Scientist: The target is a rolling circle replication-associated protein from the Burkholderia cepacia complex: MTRDTAAGLVKKLIVLRQVRGRCKAIAADRRITLTYRENMQDESRLKRDFDALRRQLLKRPSFRGVAVGCRQERGALHVHMFVKERQSVQVLRSAWRNVVGEDGGNVHILRMNAAVDFLDIESFVGVLW

The starting design is a 64-residue minibinder: MEEFKEAVEDNIEIFAEAVGEDASELKEKLKESAKEGEPDFSNYKGKHRKFIKILWLAMKILQQ

A model of the two together, with the target as the first chain:
């Protein structure tokens, strides 16, 4: 194992534990997935788009979330965001499409399952929130 | 090093829960296997096989 590979592994496991801890701290119970219609692979765009969405969400100052960017096998980027309480999928879709365009992407909401959700994020590319 | 050790132990616990194994036994098996070559993980499938290999590599780092 190379030194760079080991350093990447160390960081990944530490970050996964931190993400789980932060989710516990806000009592997160929903997983929101933000997708792009395209096979979008630009990490800088992902960060800009998510920051724009986050500014809309934080117009409610008590809104809290934990978010990570993830890459699928085909290279496509998406966001997993963990929040507390039921969310309106229509409100979230409207907000996301306001950022990425009317046909630019979609939003999905599921209840969190901590044992499964954190194994699913092993391919993450960075913490967004 | 302490932060990494805690992270490895936490991730072992999450994995053990996901696959229905005892976390203490899994930790000891990974510890012993880290002194040797890569074990046969073929009884784990898909994402579980990828994750257990990550845990094995992490245990090797802790023992350096």
């Amino acid at each position: 194992m190379t030194r760079d590979t080991a350093a990447g592994l160390v960081k990944k496991l530490i970050v996964l534990r931190q993400v789980r801890g932060r989710c516990k701290a806000i009592a997160a119970d929903r997983r929101i997935t933000l997708t792009y219609r395209e096979n979008m692979q630009d990490e800088s765009r992902l960060k800009r788009d998510f920051d724009a969405l986050r500014r809309q969400l934080l117009k409610r100052p008590s809104f809290r979330g934990v978010a990570v960017g993830c890459r699928q096998e085909r290279g496509a980027l998406h966001v997993h965001m963990f929040v507390k309480e039921r969310q309106s999928v229509q409100v979230l879709r409207s907000a996301w499409r306001n950022v990425v365009g009317e046909d630019g992407g979609n939003v999905h909401i599921l209840r969190m399952n901590a044992a499964v959700d954190f194994l699913d994020i092993e391919s993450f590319v960075g913490v967004l929130w | 090093m302490e932060e990494f050790k805690e992270a490895v132990e936490d991730n072992i616990e999450i994995f053990a829960e996901a696959v229905g194994e005892d976390a203490s036994e899994l930790k000891e098996k990974l510890k012993e296997s880290a002194k040797e070559g890569e074990p046969d993980f073929s009884n784990y499938k898909g994402k579980h096989r990828k994750f257990i290999k990550i845990l094995w590599l992490a245990m090797k780092i802790l023992q350096q």

Where do they meet?

Colleague: All the structures and effects here are computed predictions, not measurements. The binder's first and third helices lie against a target helix, from about Ala6 to Arg20, and a target loop around Ala115 to Glu122. Binder Phe4, Ala7 and Ile54 cover hydrophobic side chains on that helix, while binder Glu6 and Asp10 pair with its arginines.

Scientist: The first step is Ala7→Met. This alanine in binder helix 1 sits against target Leu13, Ile14 and Arg17. Will the target be bound less tightly?

Colleague: Yes, far less tightly, by prediction. The variant cannot be placed reliably on the target. Methionine probably needs more room than the closely fitted helices allow, so Ala7 stays.

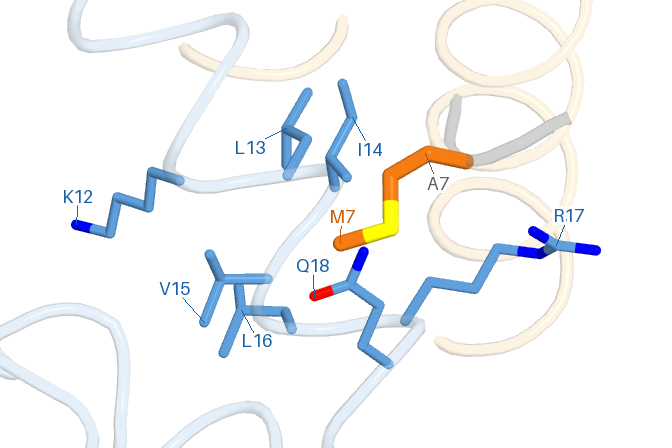
Ala7→Met laid onto the earlier design's pose, with the old side chain gray, the new one orange and target residues Lys12 to Gln18 blue. The close-ups each come from a single predicted structure, whose polar contacts are dashed; only those that persist from model to model count as bonds in the text.

Scientist: Next come Ala18→Asn in helix 1, with Leu57→Gln and Ala58→Val in helix 3. Ala18 contacts target Ala115, Leu57 contacts target Met1, and Ala58 grazes target Leu9 and Leu13. Is this a gain or a loss for binding?

Colleague: Seemingly a loss, as modelled, and the starting design stands. Asn18 adds a hydrogen bond to the target's Ala114 backbone, Gln57 still meets Met1, and Val58 presses on target Leu9 and Val10. The binder shifts, gaining some contacts but losing links to target Leu13, Arg17 and Gln18. This step cannot separate the three swaps.

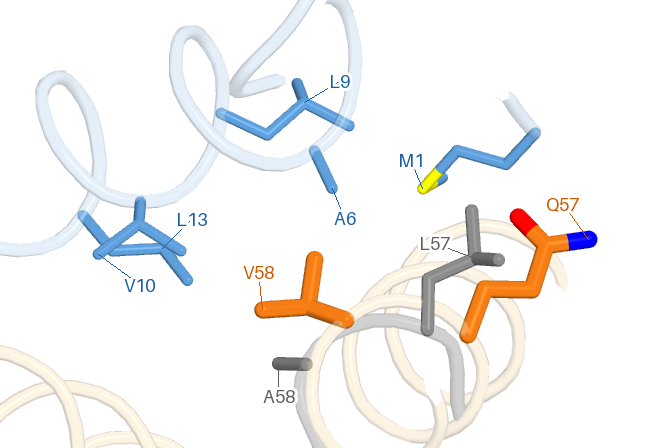
Ala58→Val and Leu57→Gln with target Met1, Ala6, Leu9, Val10 and Leu13.

Scientist: Ile54 in helix 3 rests on target Leu9 and Leu13. Classify the effect of Ile54→Glu on affinity: enhancing, neutral or detrimental?

Colleague: Enhancing, in the prediction. Glu54 keeps the Leu9 contact and forms a salt bridge with target Lys12. Binder Phe15 also picks up target Leu119, and binder Phe51 reaches Leu13. Glutamate likely suits this spot because its carbon stem can lie on a leucine while its tip meets the lysine. This becomes the best design so far.

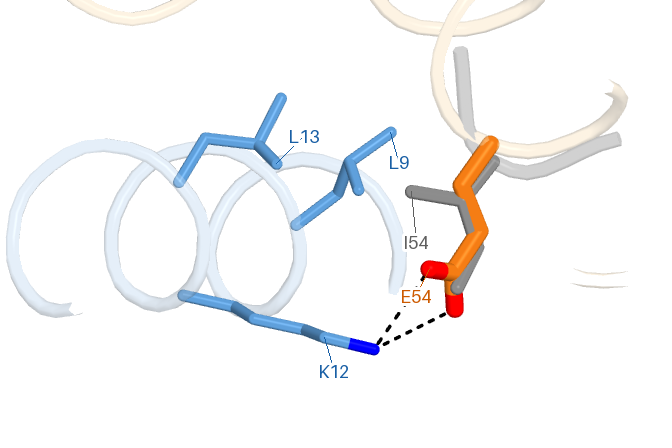
Ile54→Glu with target Leu9, Lys12 and Leu13.

Scientist: On that design, take Ala58→Val alone, where alanine only brushes target Leu9 and Leu13. Will the target be held less tightly?

Colleague: Yes, less tightly, as computed. Valine contacts target Leu9, Val10 and Leu13, but binder Phe4 and Ala7 lose Leu13, and binder Glu3 loses its hydrogen bond. Extra bulk here may nudge helix 1 out of place. Ala58 is kept.

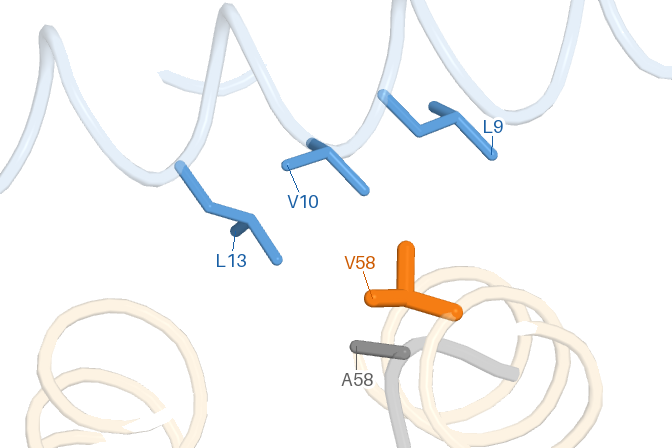
Ala58→Val with target Leu9, Val10 and Leu13.

Scientist: Phe15 in helix 1 lies against target Leu119. In your view, is Phe15→Asp a gain or a loss?

Colleague: A predicted loss, so Phe15 remains. Aspartate makes no lasting contact with the target, and a short, charged side chain is presumably a poor substitute for a ring beside leucine.

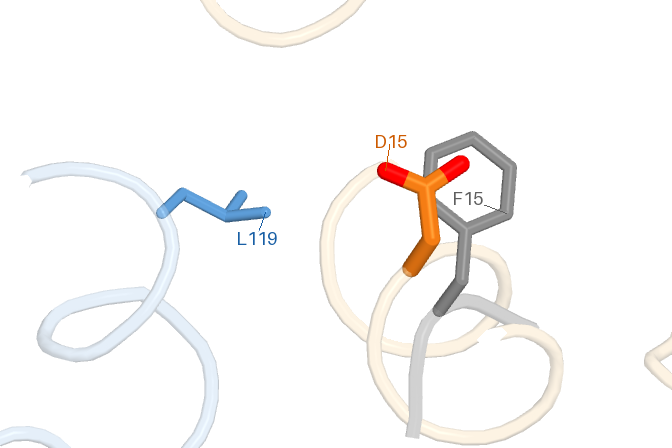
Phe15→Asp with target Leu119.

Scientist: Binder Glu54 touches target Leu9 and pairs with Lys12. How would you classify Glu54→Leu?

Colleague: Detrimental to predicted affinity. Leucine touches target Leu9, Ile121 and Glu122, but the salt bridge goes, and binder Phe4 and Phe51 lose contacts with the target helix. Both isoleucine and leucine trail glutamate, which suggests that the charge pairing matters. Glu54 stays.

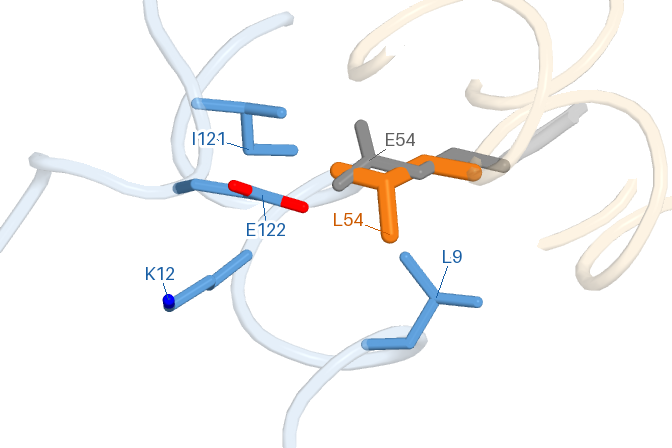
Glu54→Leu with target Leu9, Lys12, Ile121 and Glu122.

Scientist: Glu6 in helix 1 has a salt bridge to target Arg17. Will binding be looser after Glu6→Asp?

Colleague: No, it is expected to be about equally tight. The shorter aspartate hardly reaches Arg17, so the bridge may contribute little. The swap is not carried forward.

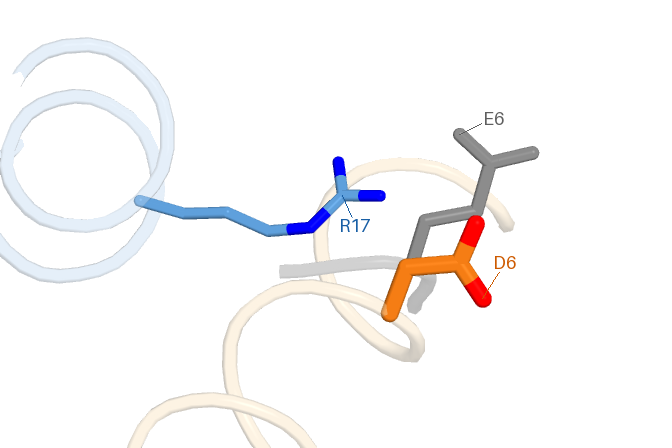
Glu6→Asp with target Arg17.

Scientist: Glu6→Trp replaces that same partner of Arg17 with a large aromatic residue. Gain or loss?

Colleague: Seemingly neither; the prediction is a wash. Tryptophan lies against the arginine instead of pairing with its charge. The position appears to have room to spare, and Glu6 is retained.

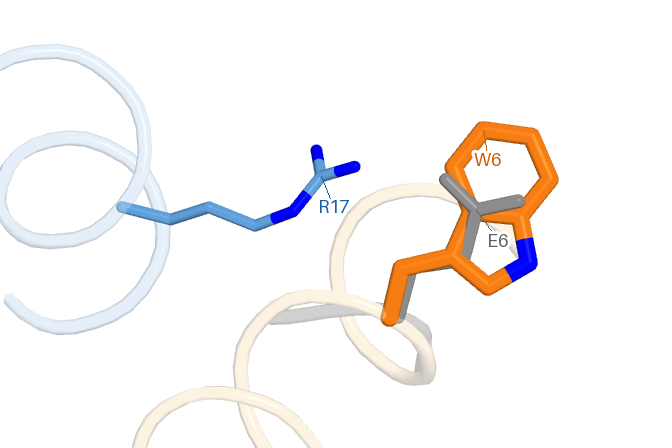
Glu6→Trp with target Arg17.

Scientist: Glu3 in helix 1 touches target Ile14 and hydrogen-bonds to target Gln18. Is Glu3→Asp enhancing, neutral or detrimental?

Colleague: Neutral, as modelled. Aspartate loses the hydrogen bond and only skims target Ile14, and binder Phe15 slips off target Leu119. The contacts at this end of the helix seem dispensable. The design keeps Glu3.

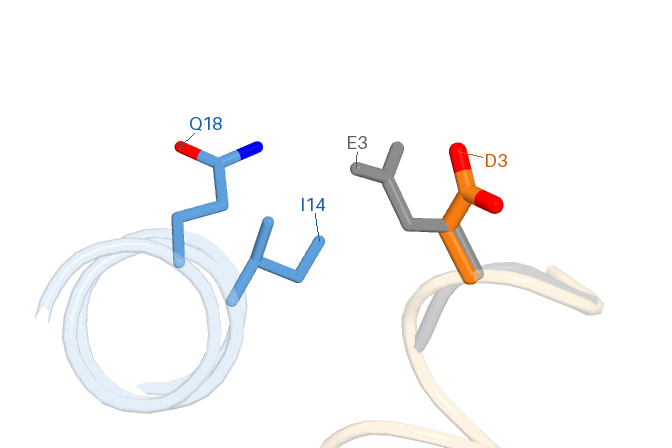
Glu3→Asp with target Ile14 and Gln18.

Scientist: Lys50 in helix 3 makes only glancing contact with target Glu122. Will the target be bound less tightly after Lys50→Phe?

Colleague: No, about as tightly, by prediction. The ring settles against Glu122, but a hydrophobic group probably earns little beside a carboxylate. Lys50 stays.

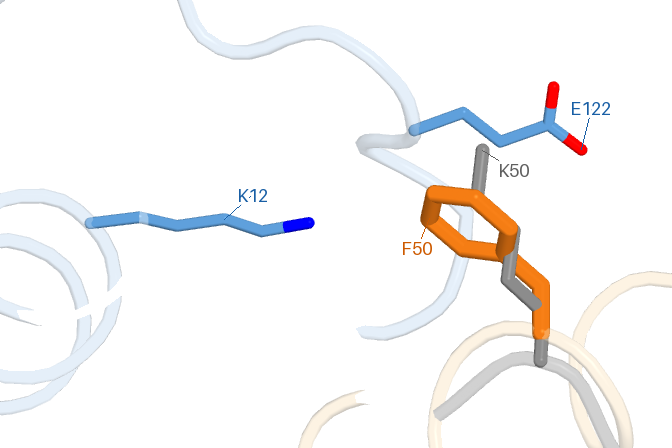
Lys50→Phe with target Lys12 and Glu122.

Scientist: Now Glu3→Asp, Glu6→Lys and Ala58→Glu come together. On the target, Glu3 meets Ile14 and Gln18, Glu6 pairs with Arg17, and Ala58 grazes Leu9 and Leu13. Is the variant a gain or a loss?

Colleague: A large predicted loss, and none of the swaps is kept. There is no trustworthy bound arrangement to inspect. Lys6 could repel Arg17, and Glu58 would push bulk and charge toward two leucines. Asp3 is tolerated alone, which casts suspicion on the other two without singling out either.

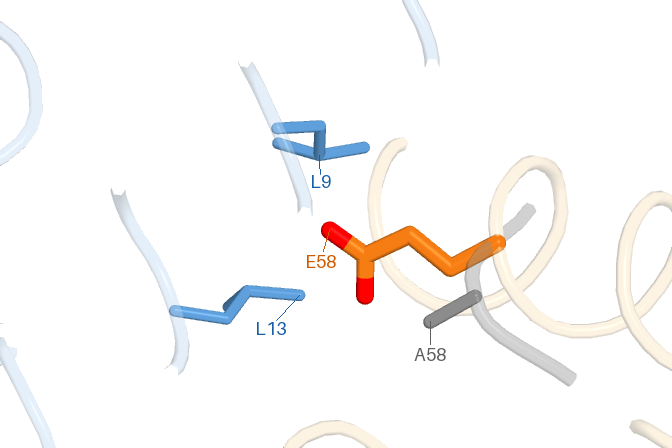
Ala58→Glu with target Leu9 and Leu13.

Scientist: The binder's own Ile14, in helix 1, contacts target Arg20 and Ala115. Classify the effect of Ile14→Phe.

Colleague: Enhancing for computed affinity. Phenylalanine keeps both contacts and adds target Ala114, Phe118 and Leu119. The larger ring seems to fill the space between the target's helix and loop. The best design so far now carries Phe14 and Glu54.

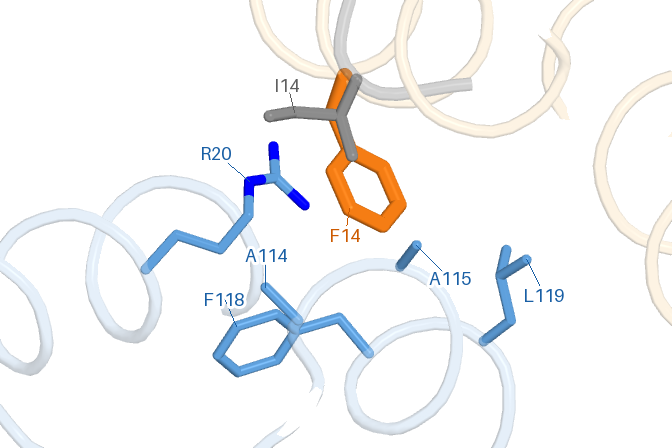
Ile14→Phe with target Arg20, Ala114, Ala115, Phe118 and Leu119.

Scientist: Leu55 in helix 3 has no consistent target contact. Will Leu55→Tyr make binding less tight?

Colleague: Yes, that is the prediction. Tyrosine merely brushes target Leu13 and Leu119, while binder Phe51 loses target Leu13 and Leu16. It may disturb that neighbour and offer little in return. Leu55 remains.

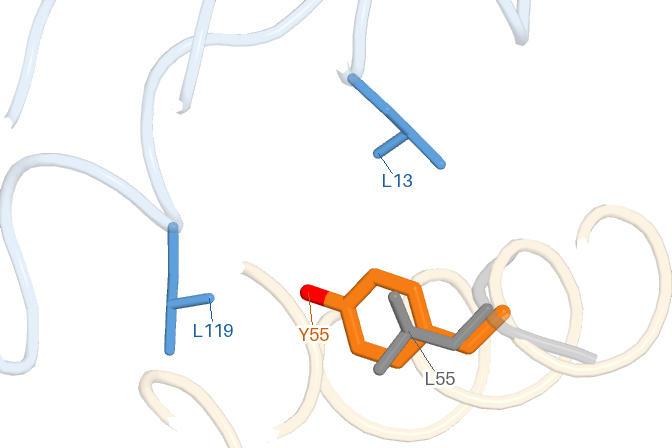
Leu55→Tyr with target Leu13 and Leu119.

Scientist: Glu36 in helix 2 lies away from the target. Do you see Glu36→Ala as a gain or a loss?

Colleague: Neither, as computed. Alanine also stays clear of the target, which likely explains the indifference. The swap is set aside.

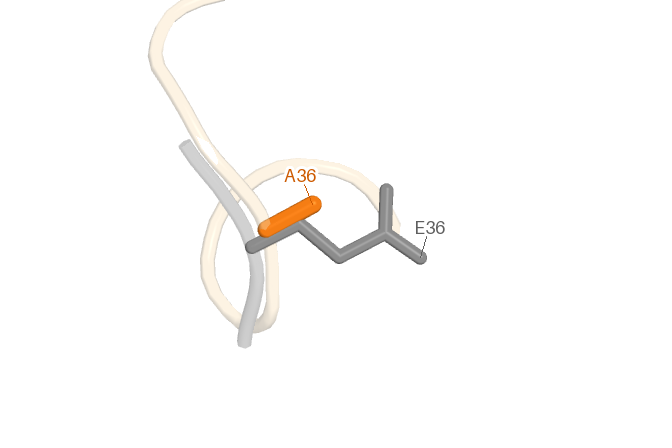
Glu36→Ala, with no target residue near enough to draw.

Scientist: Glu6→Ala trims the binder side chain that pairs with target Arg17. Enhancing, neutral or detrimental?

Colleague: Neutral in the prediction, though alanine scarcely meets Arg17. Aspartate, tryptophan and alanine all roughly match glutamate, so this salt bridge looks optional. Glu6 stays in place.

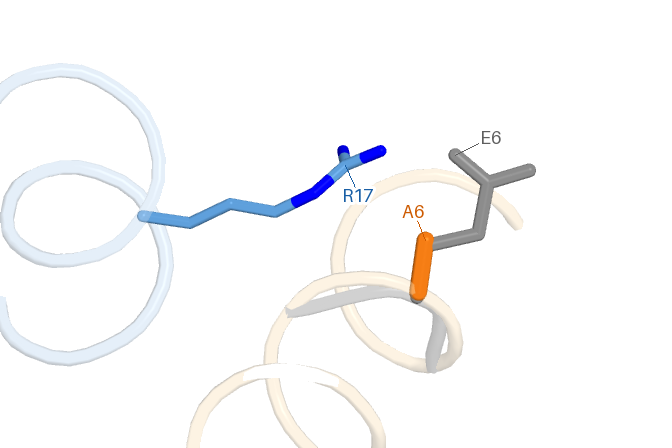
Glu6→Ala with target Arg17.

Scientist: This step combines Phe14→His, Phe41→Ile in a binder loop, and Gln63→Leu in helix 3. Phe14 touches target Arg20, Ala114, Ala115, Phe118 and Leu119; the other two have no stable target contact. Will the target be bound less tightly?

Colleague: No, more tightly, as modelled. His14 keeps Arg20, Phe118 and Leu119, gives up the two alanines, and hydrogen-bonds to the backbone of target Asp117. Binder His48 gains a hydrogen bond to the target's Ala115 backbone, while binder Phe51 loses target Leu13. Ile41 and Leu63 remain off the interface. A ring that also bonds to the loop is a plausible reason, but the other swaps might act through the binder's fold, so none gets sole credit. All three enter the best design so far.

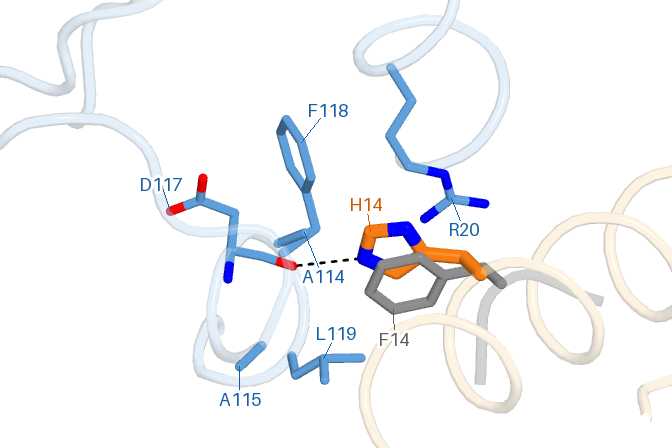
Phe14→His with target Arg20, Ala114, Ala115, Asp117, Phe118 and Leu119.

Scientist: Glu38→Lys reverses a charge in a binder loop, out of reach of the target. Gain or loss?

Colleague: Seemingly a wash for predicted binding. Lysine finds no target partner either, so the charge here probably matters little. Glu38 is kept.

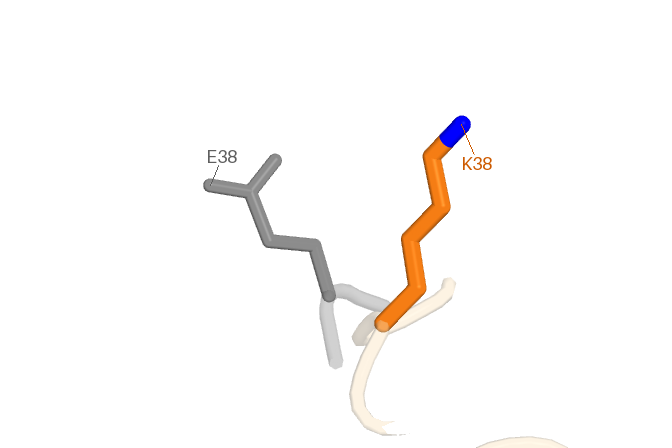
Glu38→Lys, with no target residue close enough to show.

Scientist: Which design is best overall?

Colleague: The one with Ile14→His, Phe41→Ile, Ile54→Glu and Gln63→Leu relative to the start. It is predicted to bind far better than the starting design, and its interface is modelled with confidence. Its sequence is: MEEFKEAVEDNIEHFAEAVGEDASELKEKLKESAKEGEPDISNYKGKHRKFIKELWLAMKILLQ

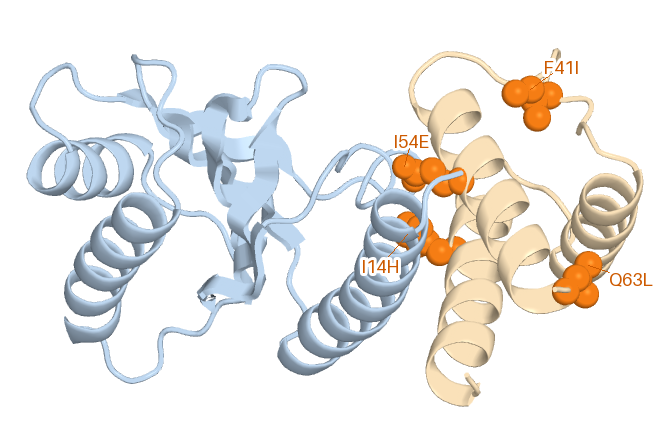
The whole final complex, with the target pale blue, the binder pale orange and side chains that differ from the start as orange spheres.

Scientist: What does this target want from a binder?

Colleague: Along the target helix, the predictions favor a close hydrophobic fit flanked by charge pairs. Binder Phe4 and a small Ala7 cover target Leu13 and its neighbours, while glutamate at binder position 54 pairs with target Lys12. Binder Asp10 and Asn11 engage target Arg20, though these two, like Phe4, are never varied.

At the target loop, they favor rings: Phe15 and the untested Phe51 against target Leu119, and phenylalanine or histidine at binder position 14, the latter seen only alongside Ile41 and Leu63. Binder positions 3, 6, 36, 38 and 50 tolerate the single swaps tried, without benefit.

They argue against added bulk at binder positions 7, 55 and 58, aspartate at 15, and a purely hydrophobic side chain at 54. A new contact seems worthwhile only when it leaves the surrounding fit largely intact.